Interviewer: How does a binder grip a site where an exposed strand mixes valines with arginines, beside a greasy loop? The target is the UPF0102 protein ER308_05015 from Actinomycetota.

Target sequence: MTQRRARLGRIGERMATRHLQDAGLEVLDRNWRCPDDEVRGEIDLVARDGETLVVCEVKTRRRGDDGEPLVAVDARKARRLRRLAAAWLAQDDRSWPGVRIDAIAVSWPASGGSARVVHVRGVA

Starting minibinder, 86 residues: PTLPEKLLAQFEEQMKKVLKKLEGDPEAAKEIKDVLDEYALPLVNILLPKSEVEPIATPEVVVAGYVITFTLKDGKIKSEVRKAPR

This is the structural model for those sequences.
Amino acid sequence: MTQRRARLGRIGERMATRHLQDAGLEVLDRNWRCPDDEVRGEIDLVARDGETLVVCEVKTRRRGDDGEPLVAVDARKARRLRRLAAAWLAQDDRSWPGVRIDAIAVSWPASGGSARVVHVRGVA
Amino acid sequence: PTLPEKLLAQFEEQMKKVLKKLEGDPEAAKEIKDVLDEYALPLVNILLPKSEVEPIATPEVVVAGYVITFTLKDGKIKSEVRKAPR
Repeated sequence: MTQRRARLGRIGERMATRHLQDAGLEVLDRNWRCPDDEVRGEIDLVARDGETLVVCEVKTRRRGDDGEPLVAVDARKARRLRRLAAAWLAQDDRSWPGVRIDAIAVSWPASGGSARVVHVRGVA
Repeated sequence: PTLPEKLLAQFEEQMKKVLKKLEGDPEAAKEIKDVLDEYALPLVNILLPKSEVEPIATPEVVVAGYVITFTLKDGKIKSEVRKAPR
């Protein structure tokens, strides 16, 4: 479809990963899909924040794009992410007293300058 | 007014307090204002009580080298601003 859009998505996920690591989180999985598609969809980033499992949605936006705020996670998406998180937990043998959903928005300004990273912890 | 209208007004009041605390960093303040203006409605929606069984949300916005925390306590939005760790 568009090679530039795919490249921006890969760069955005790398920037989100680096952002999480700089904030002290450990990235455990990327682009994780539930085996056998028991729950459809994927988790962009799975991370550990101390004893809390963090399911992180990453969105990228180019300059001038119209649309919803990048960090919006509606109830349907939140429900799917929670089901995906439960599936991830079923495959893992560690104890997780907490689970949190985060959103990371990466955007590039029209000027072609540095990307803006906005991280909203606890969106759902 | 409805609860969402009350919370939006309180969010706007907290945004002014956040920006005042950032007067010493006008570049960050400008960027943070832009972000908070765009995200006001999503953040208020996150803060709205959903049910008795869901945890109370405490969203934190990390941008421009700062962390802005929003909480809902006793029907009132509170905010805190701190520098992001590096």

Designer: It has to reckon with backbone hydrogen bonds, nonpolar surface and positive charge together. All structures and binding effects here are computed, and none is measured. The binder's first strand pairs with the target's His119 and Arg121, while its second helix covers the target's Pro69, Val71 and Val118 and offers acids to Arg61 and Arg116. Substituted residues are always the binder's, and the partners they touch are the target's.

Interviewer: The first step is Glu31Phe/Tyr39Phe/Val62Glu. On the helix, Glu31 forms a salt bridge with Arg116, and Tyr39 covers Pro69, Val71 and Val118. On the strand, Val62 meets His19 and His119. Does affinity go up or down?

Designer: Far down, by prediction. No reliable bound arrangement emerges. Losing a salt bridge and a nonpolar strand contact could both matter, but the effects can't be separated.

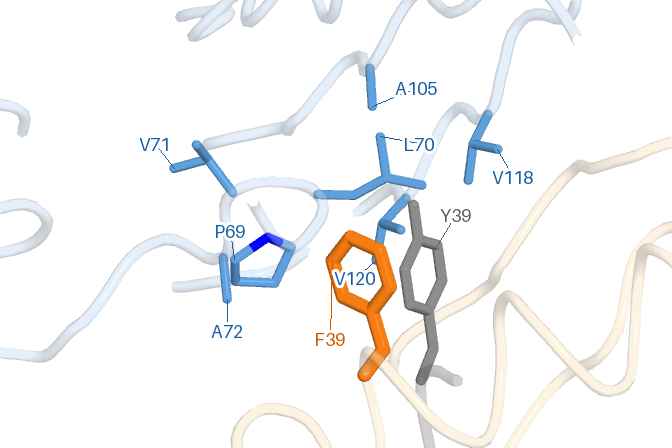
Tyr39Phe near target Pro69, Val71 and Val118, with the old side chain gray, the new one orange and target residues blue. In every panel, a dashed line is a polar contact in that particular model; the discussion ignores those that don't recur across predictions.

Interviewer: Back on the starting design, strand residue Pro59 grazes Val120, Arg121 and Gly122, and Val63 rests on Val118. Does Pro59Val/Val63Ile improve recognition?

Designer: No, predicted recognition worsens greatly. The binder can't be placed with confidence, and the old contacts don't explain why.

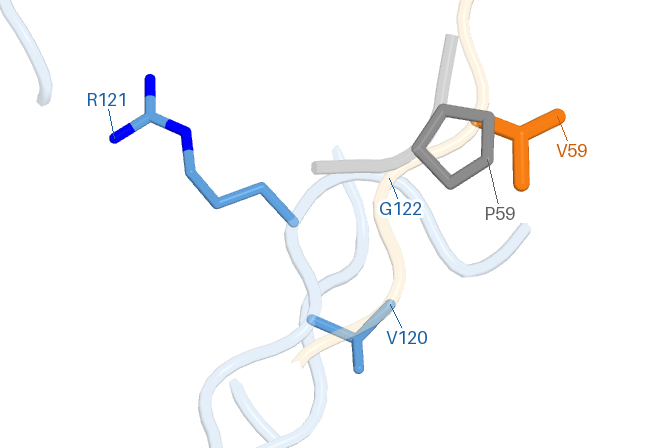
Pro59Val laid onto the earlier pose, beside target Val120, Arg121 and Gly122.

Interviewer: Is binding impaired by Pro4Val/Glu52Lys/Val63Ile? Val63 lies against Val118, while Pro4 and Glu52, in the first and second helices, have no lasting partners.

Designer: Not at all; it's predicted to be enhanced, making this the best design so far. Ile63 leans on Arg116, and binder Val62 leaves His19. Isoleucine may suit arginine's hydrocarbon stem, but it was also in the previous step, so context seems to matter.

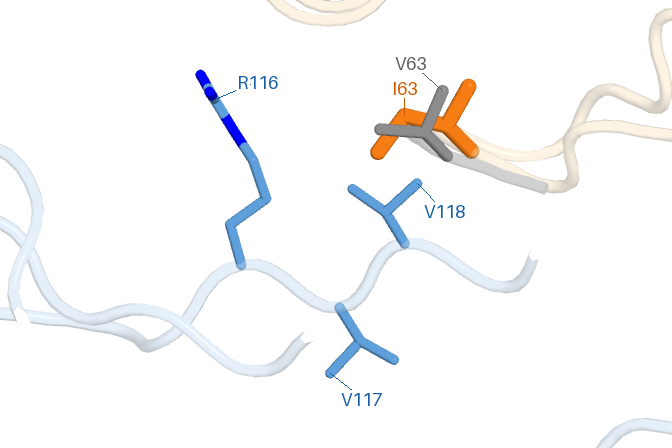
Val63Ile beside target Arg116, Val117 and Val118.

Interviewer: Explain what adding Met15Lys/Pro59Val does to binding. Met15, in the first helix, has no steady partner, and Pro59 skims Val120 through Gly122.

Designer: It enhances modelled binding, and both substitutions are carried forward. Val59 still only skims, but binder Lys50 gains a hydrogen bond to the Gly122 backbone and Val62 regains His19. Removing proline might relax the strand, though Lys15 could also contribute, and Val59 fared badly in different company.

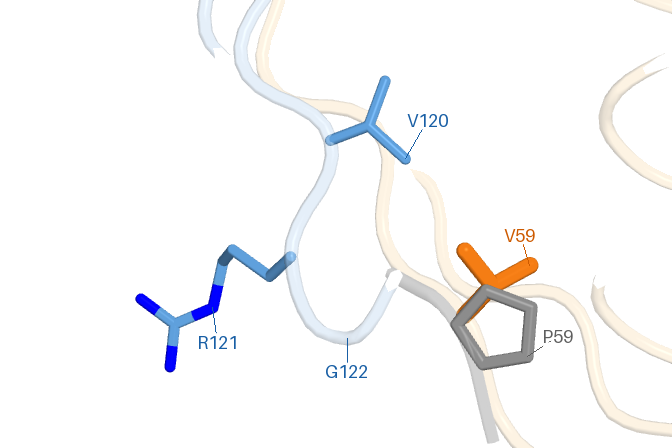
Pro59Val beside target Val120, Arg121 and Gly122.

Interviewer: Helix residue Pro42 brushes Leu70, and strand residue Val61 brushes Val118 and His119. What does Pro42Ile/Val61Asn do to the strength of the complex?

Designer: It weakens it sharply in the prediction, leaving no dependable pose. Asparagine favors strands less than valine does, and replacing proline could reshape the helix, so either may be responsible.

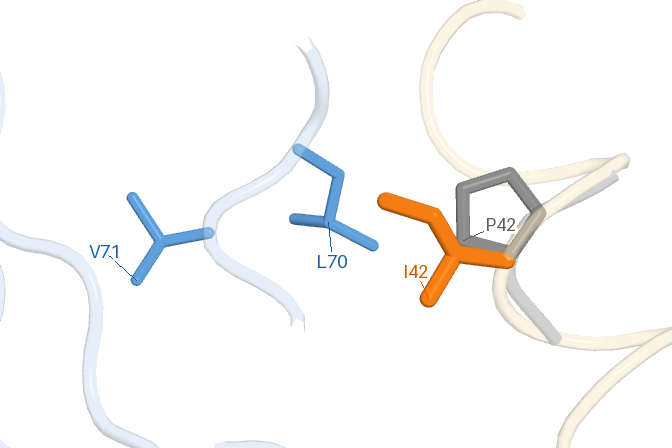
Pro42Ile laid onto the earlier pose, near target Leu70 and Val71.

Interviewer: Helix residue Val35 sits against Arg116 and Val118. Strand residue Glu60 holds Arg121 through backbone pairing and a salt bridge. I'd welcome your opinion on whether Val35Leu/Glu60Lys pushes affinity up or down.

Designer: Expected affinity goes well down, and the binder's placement becomes uncertain. Lysine beside Arg121 plausibly turns attraction into repulsion, though leucine's share is unknown.

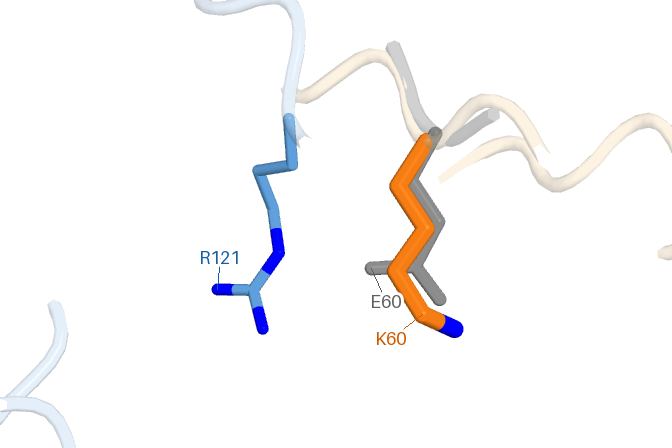
Glu60Lys laid onto the earlier pose, beside target Arg121.

Interviewer: Does Tyr39Ala/Glu60Ile/Ile63Thr confer improved recognition? At present Tyr39 covers Val118 and Val120, Glu60 holds Arg121, and Ile63 meets Arg116.

Designer: No; computed recognition is about the same, so the best design so far stands. The binder shifts: Ala39 just reaches Leu70, Ile60 pairs with His119, and Thr63 hydrogen-bonds to the Ala115 backbone. Binder Thr58 takes over pairing with Arg121, and Leu43 meets Leu70. These contacts may offset the lost ring and salt bridge.

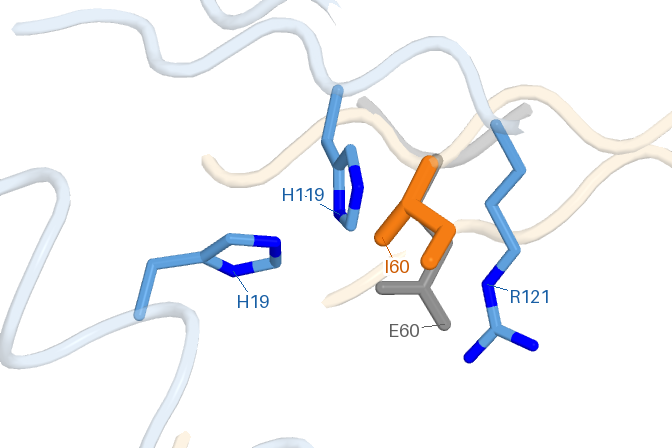
Glu60Ile near target His19, His119 and Arg121, with the old binder laid onto the new pose.

Interviewer: On the helix, Glu38 forms a salt bridge with Arg61 and Leu43 grazes Val120, as does the strand's Val59. Is binding impaired by Glu38Tyr/Leu43Val/Val59Glu?

Designer: Yes, severely, according to the prediction. Tyr38 only skirts Asp66, Gly67 and Leu70, Val43 has no regular partner, and Glu59 rests on Val120. The missing Arg61 salt bridge is a likely contributor, though it isn't tested alone.

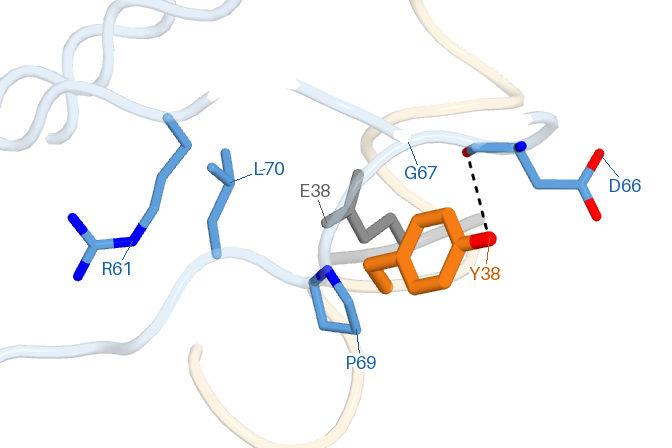
Glu38Tyr near target Arg61, Asp66, Gly67 and Leu70.

Interviewer: Explain what Glu60Lys/Val61Ile does to binding. Glu60 pairs with Arg121 by backbone and charge, while Val61 lightly touches Val118 and His119.

Designer: It greatly impairs modelled binding. Ile61 touches as lightly as valine, and Lys60 keeps the backbone bond but loses the salt bridge. Since isoleucine at 60 was tolerated in a shifted pose, I suspect that positive charge beside Arg121 costs more than simply losing the acid.

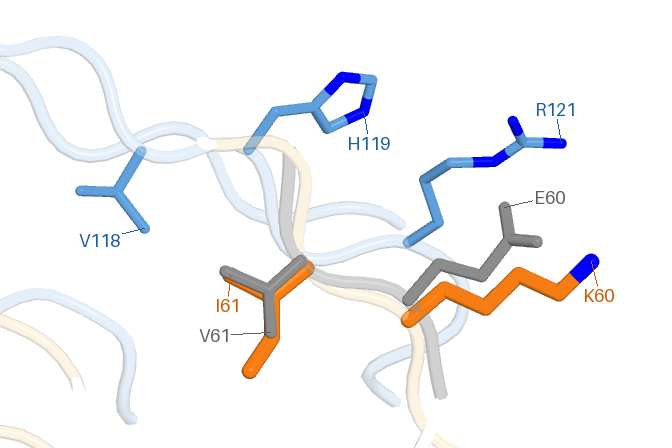
Glu60Lys/Val61Ile beside target Val118, His119 and Arg121.

Interviewer: Val35 contacts Arg116 and Val118. Val62 pairs with His119 and also touches His19 and Arg121. What does Val35Tyr/Val62Tyr do to the strength of the complex?

Designer: Nothing notable is predicted, and neither is kept. Tyr35 stays on Arg116, but Tyr62 pairs with Val117 as the binder slides. Again Thr58 pairs with Arg121 and Leu43 reaches Leu70, while Lys50 releases Gly122. The altered strand register may make room for the rings.

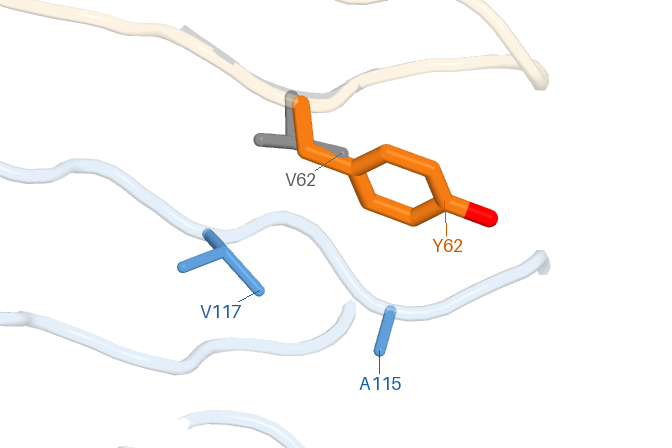
Val62Tyr near target Ala115 and Val117, with the old binder laid onto the new pose.

Interviewer: Val59 is at the fringe of Val120 through Gly122, and Ile63 lies along Arg116. Does Val59Ala/Ile63Leu push affinity up or down?

Designer: Steeply down in the calculation, with no trustworthy placement. Both substitutions remove beta-branched side chains, which favor extended backbone, so the pairing strand may be less stable.

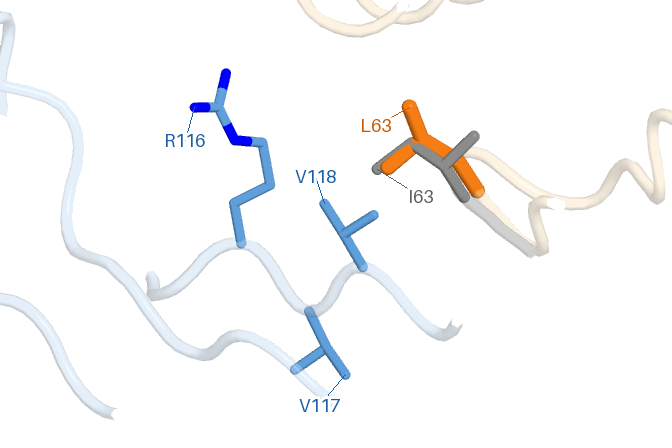
Ile63Leu beside target Arg116, Val117 and Val118.

Interviewer: Lys50, late in the second helix, hydrogen-bonds to the Gly122 backbone. Does Lys50Leu alone improve recognition?

Designer: No, predicted recognition worsens. Leu50 settles against Ala124, but its side chain can't donate a hydrogen bond. Binder Glu38 gains contact with Pro69, while binder Arg82 comes close to the like-charged Arg121. The lost bond, perhaps with that repulsion, seems to outweigh the added packing.

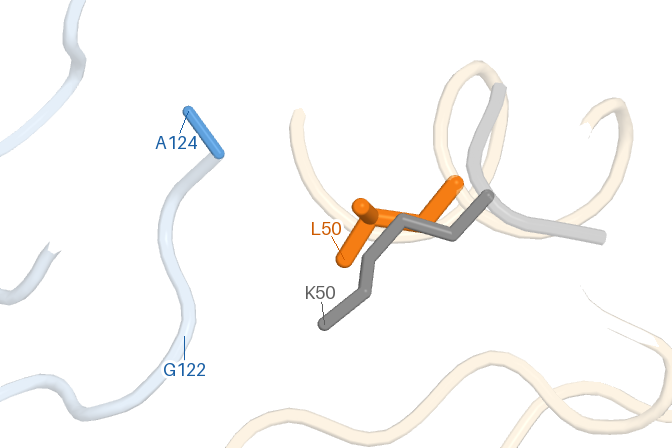
Lys50Leu beside target Gly122 and Ala124.

Interviewer: Is binding impaired by Asp34Ser/Val62Ile? Helix residue Asp34 has a salt bridge to Arg116, and Val62 meets His19, His119 and Arg121.

Designer: No, it's roughly preserved in the model, though the pair isn't adopted. Ser34 has no stable partner, and Ile62 retains only His19. Binder Glu31 may satisfy Arg116 well enough, but the contacts don't explain why the strand's losses cost so little.

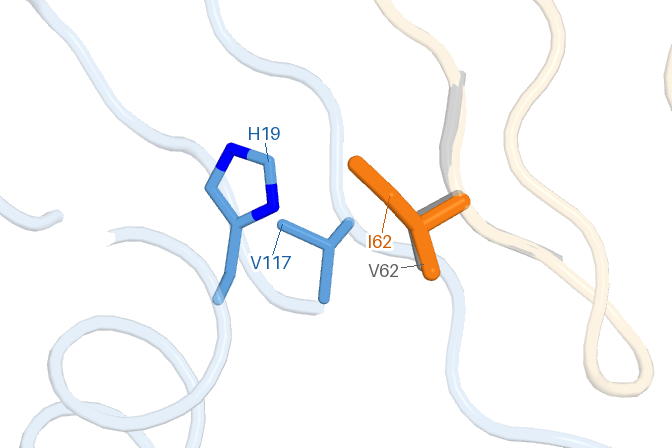
Val62Ile near target His19 and Val117, with the old binder laid onto the new pose.

Interviewer: Explain what Val53Ile/Val59Ile/Ile77Leu does. Val59 brushes Val120 through Gly122, while Val53 in the second helix and Ile77 in the third strand make no consistent target contact.

Designer: It leaves computed binding about unchanged, and the best design so far stays. Ile59 presses on Val120, binder Leu43 on Leu70, and Glu60 on His19. These conservative changes suggest that extra contacts need not bring a net gain.

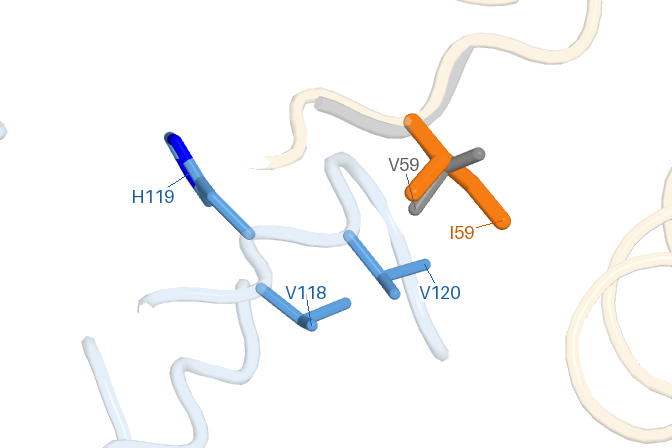
Val59Ile near target Val118, His119 and Val120, with the old binder laid onto the new pose.

Interviewer: With Val35 against Arg116 and Val118, and Lys50 bonded to Gly122, what does Val35Arg/Lys50Glu do to the strength of the complex?

Designer: It's predicted to weaken it greatly, and no convincing pose remains. Arg35 would put positive charge beside Arg116, and the Glu50 side chain can't donate lysine's hydrogen bond. Either could hurt.

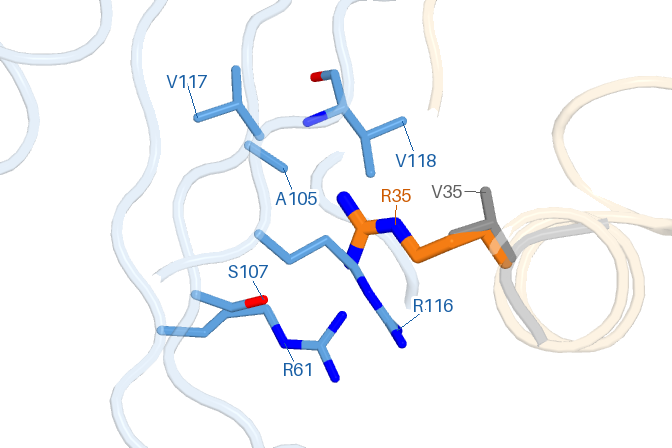
Val35Arg laid onto the earlier pose, near target Arg61, Arg116 and Val118.

Interviewer: Tyr39 covers Val118 and Val120, and Pro42 just reaches Leu70. In your opinion, does Tyr39Val/Pro42Tyr move affinity up or down?

Designer: Down, as modelled. Val39 meets Leu70, and Tyr42 spreads over Leu70, Val71 and Val120. The binder shifts, pairing Thr58 with Arg121, while Lys50 loses Gly122 and Val62 loses His19. Relocating the ring may fit this surface less well, although other shifts were tolerated.

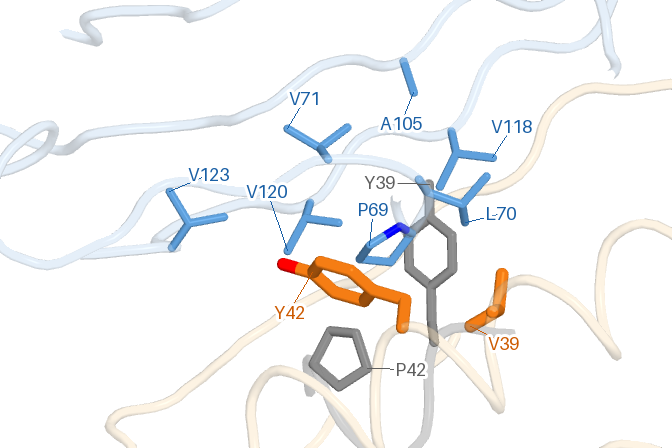
Tyr39Val/Pro42Tyr among target Leu70, Val71, Val118 and Val120.

Interviewer: Pro49, in the second helix, has no persistent target contact. Does Pro49Asn confer improved recognition?

Designer: Yes, predicted recognition improves, giving a new best design so far. Asn49 has no steady partner either, but binder Glu38 gains Pro69 while Val62 leaves His19. The benefit is probably indirect: removing proline restores a backbone hydrogen-bond donor and may ease the helix beside Lys50.

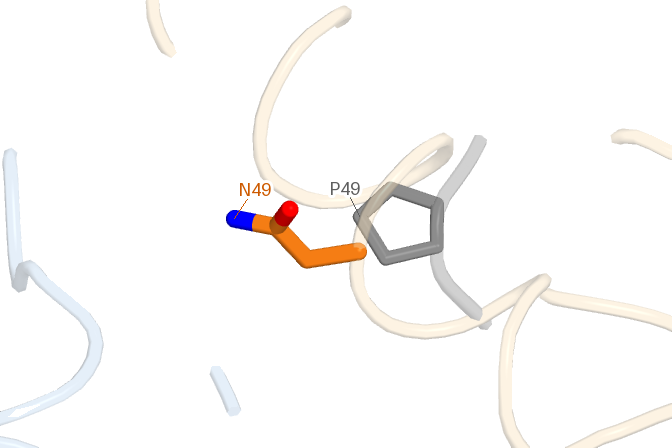
Pro49Asn, with no target residue close enough to be drawn.

Interviewer: Is that design's binding impaired by Ile46Ala/Val62Glu/Ile63Gln? Helix residue Ile46 touches Val123, Val62 meets His119 and Arg121, and Ile63 rests on Arg116.

Designer: Yes, heavily, by prediction. Ala46 still touches Val123, and Glu62 keeps the His119 backbone bond while gaining a salt bridge to Arg121. But Gln63 makes only glancing contact, Glu31 loses its salt bridge to Arg116, and Val35 loses its packing there. Binder Arg82 also nears Arg121. The loosened hold around Arg116 may outweigh the new charge pair.

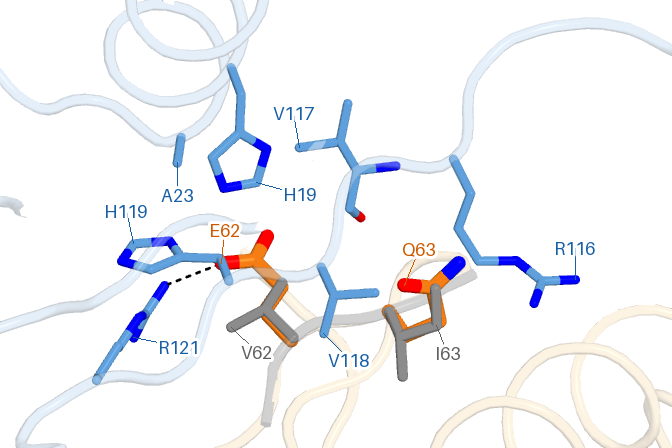
Val62Glu/Ile63Gln near target Arg116, His119 and Arg121.

Interviewer: Which design is best overall?

Designer: The one carrying Pro4Val/Met15Lys/Pro49Asn/Glu52Lys/Pro59Val/Val63Ile. It is predicted to bind far better than the start, with a confidently modelled interface.

Final sequence: PTLVEKLLAQFEEQKKKVLKKLEGDPEAAKEIKDVLDEYALPLVNILLNKSKVEPIATVEVVIAGYVITFTLKDGKIKSEVRKAPR

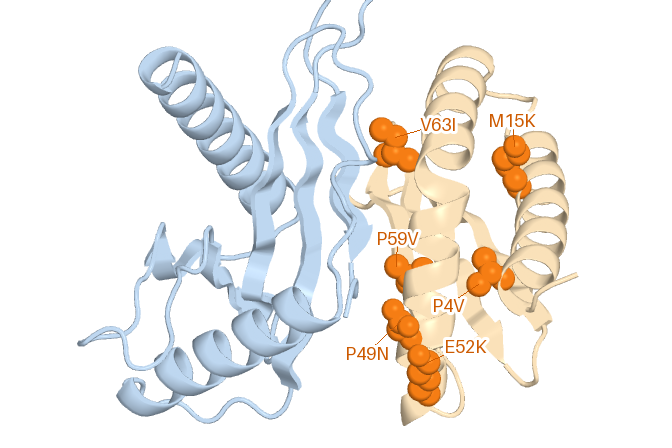
The final complex, with the target pale blue, the binder pale orange and side chains that differ from the start as orange spheres.

Interviewer: So what does this target want from a binder?

Designer: The predictions favor a strand whose backbone pairs with target Arg121 and His119 through binder positions 60 and 62, with beta-branched residues at 59 and 61 through 63. They favor acids facing the arginines: Glu31 and Asp34 at Arg116, Glu38 at Arg61, and Glu60 at Arg121, although Asp34 and Glu60 can be replaced in some combinations.

On the helix, Val35, Tyr39, Pro42 and Ile46 supply nonpolar cover for the target's Pro69, Val71, Val118, Val120 and Val123. Single substitutions give the clearest evidence, favoring asparagine over proline at 49, and lysine, a donor to Gly122, over leucine at 50.

The predictions argue against positive charge at 35 or 60, and against Asn61, Glu62 or Gln63 in the strand. Those warnings come from combined substitutions, so each is an inference that may depend on the rest of the binder.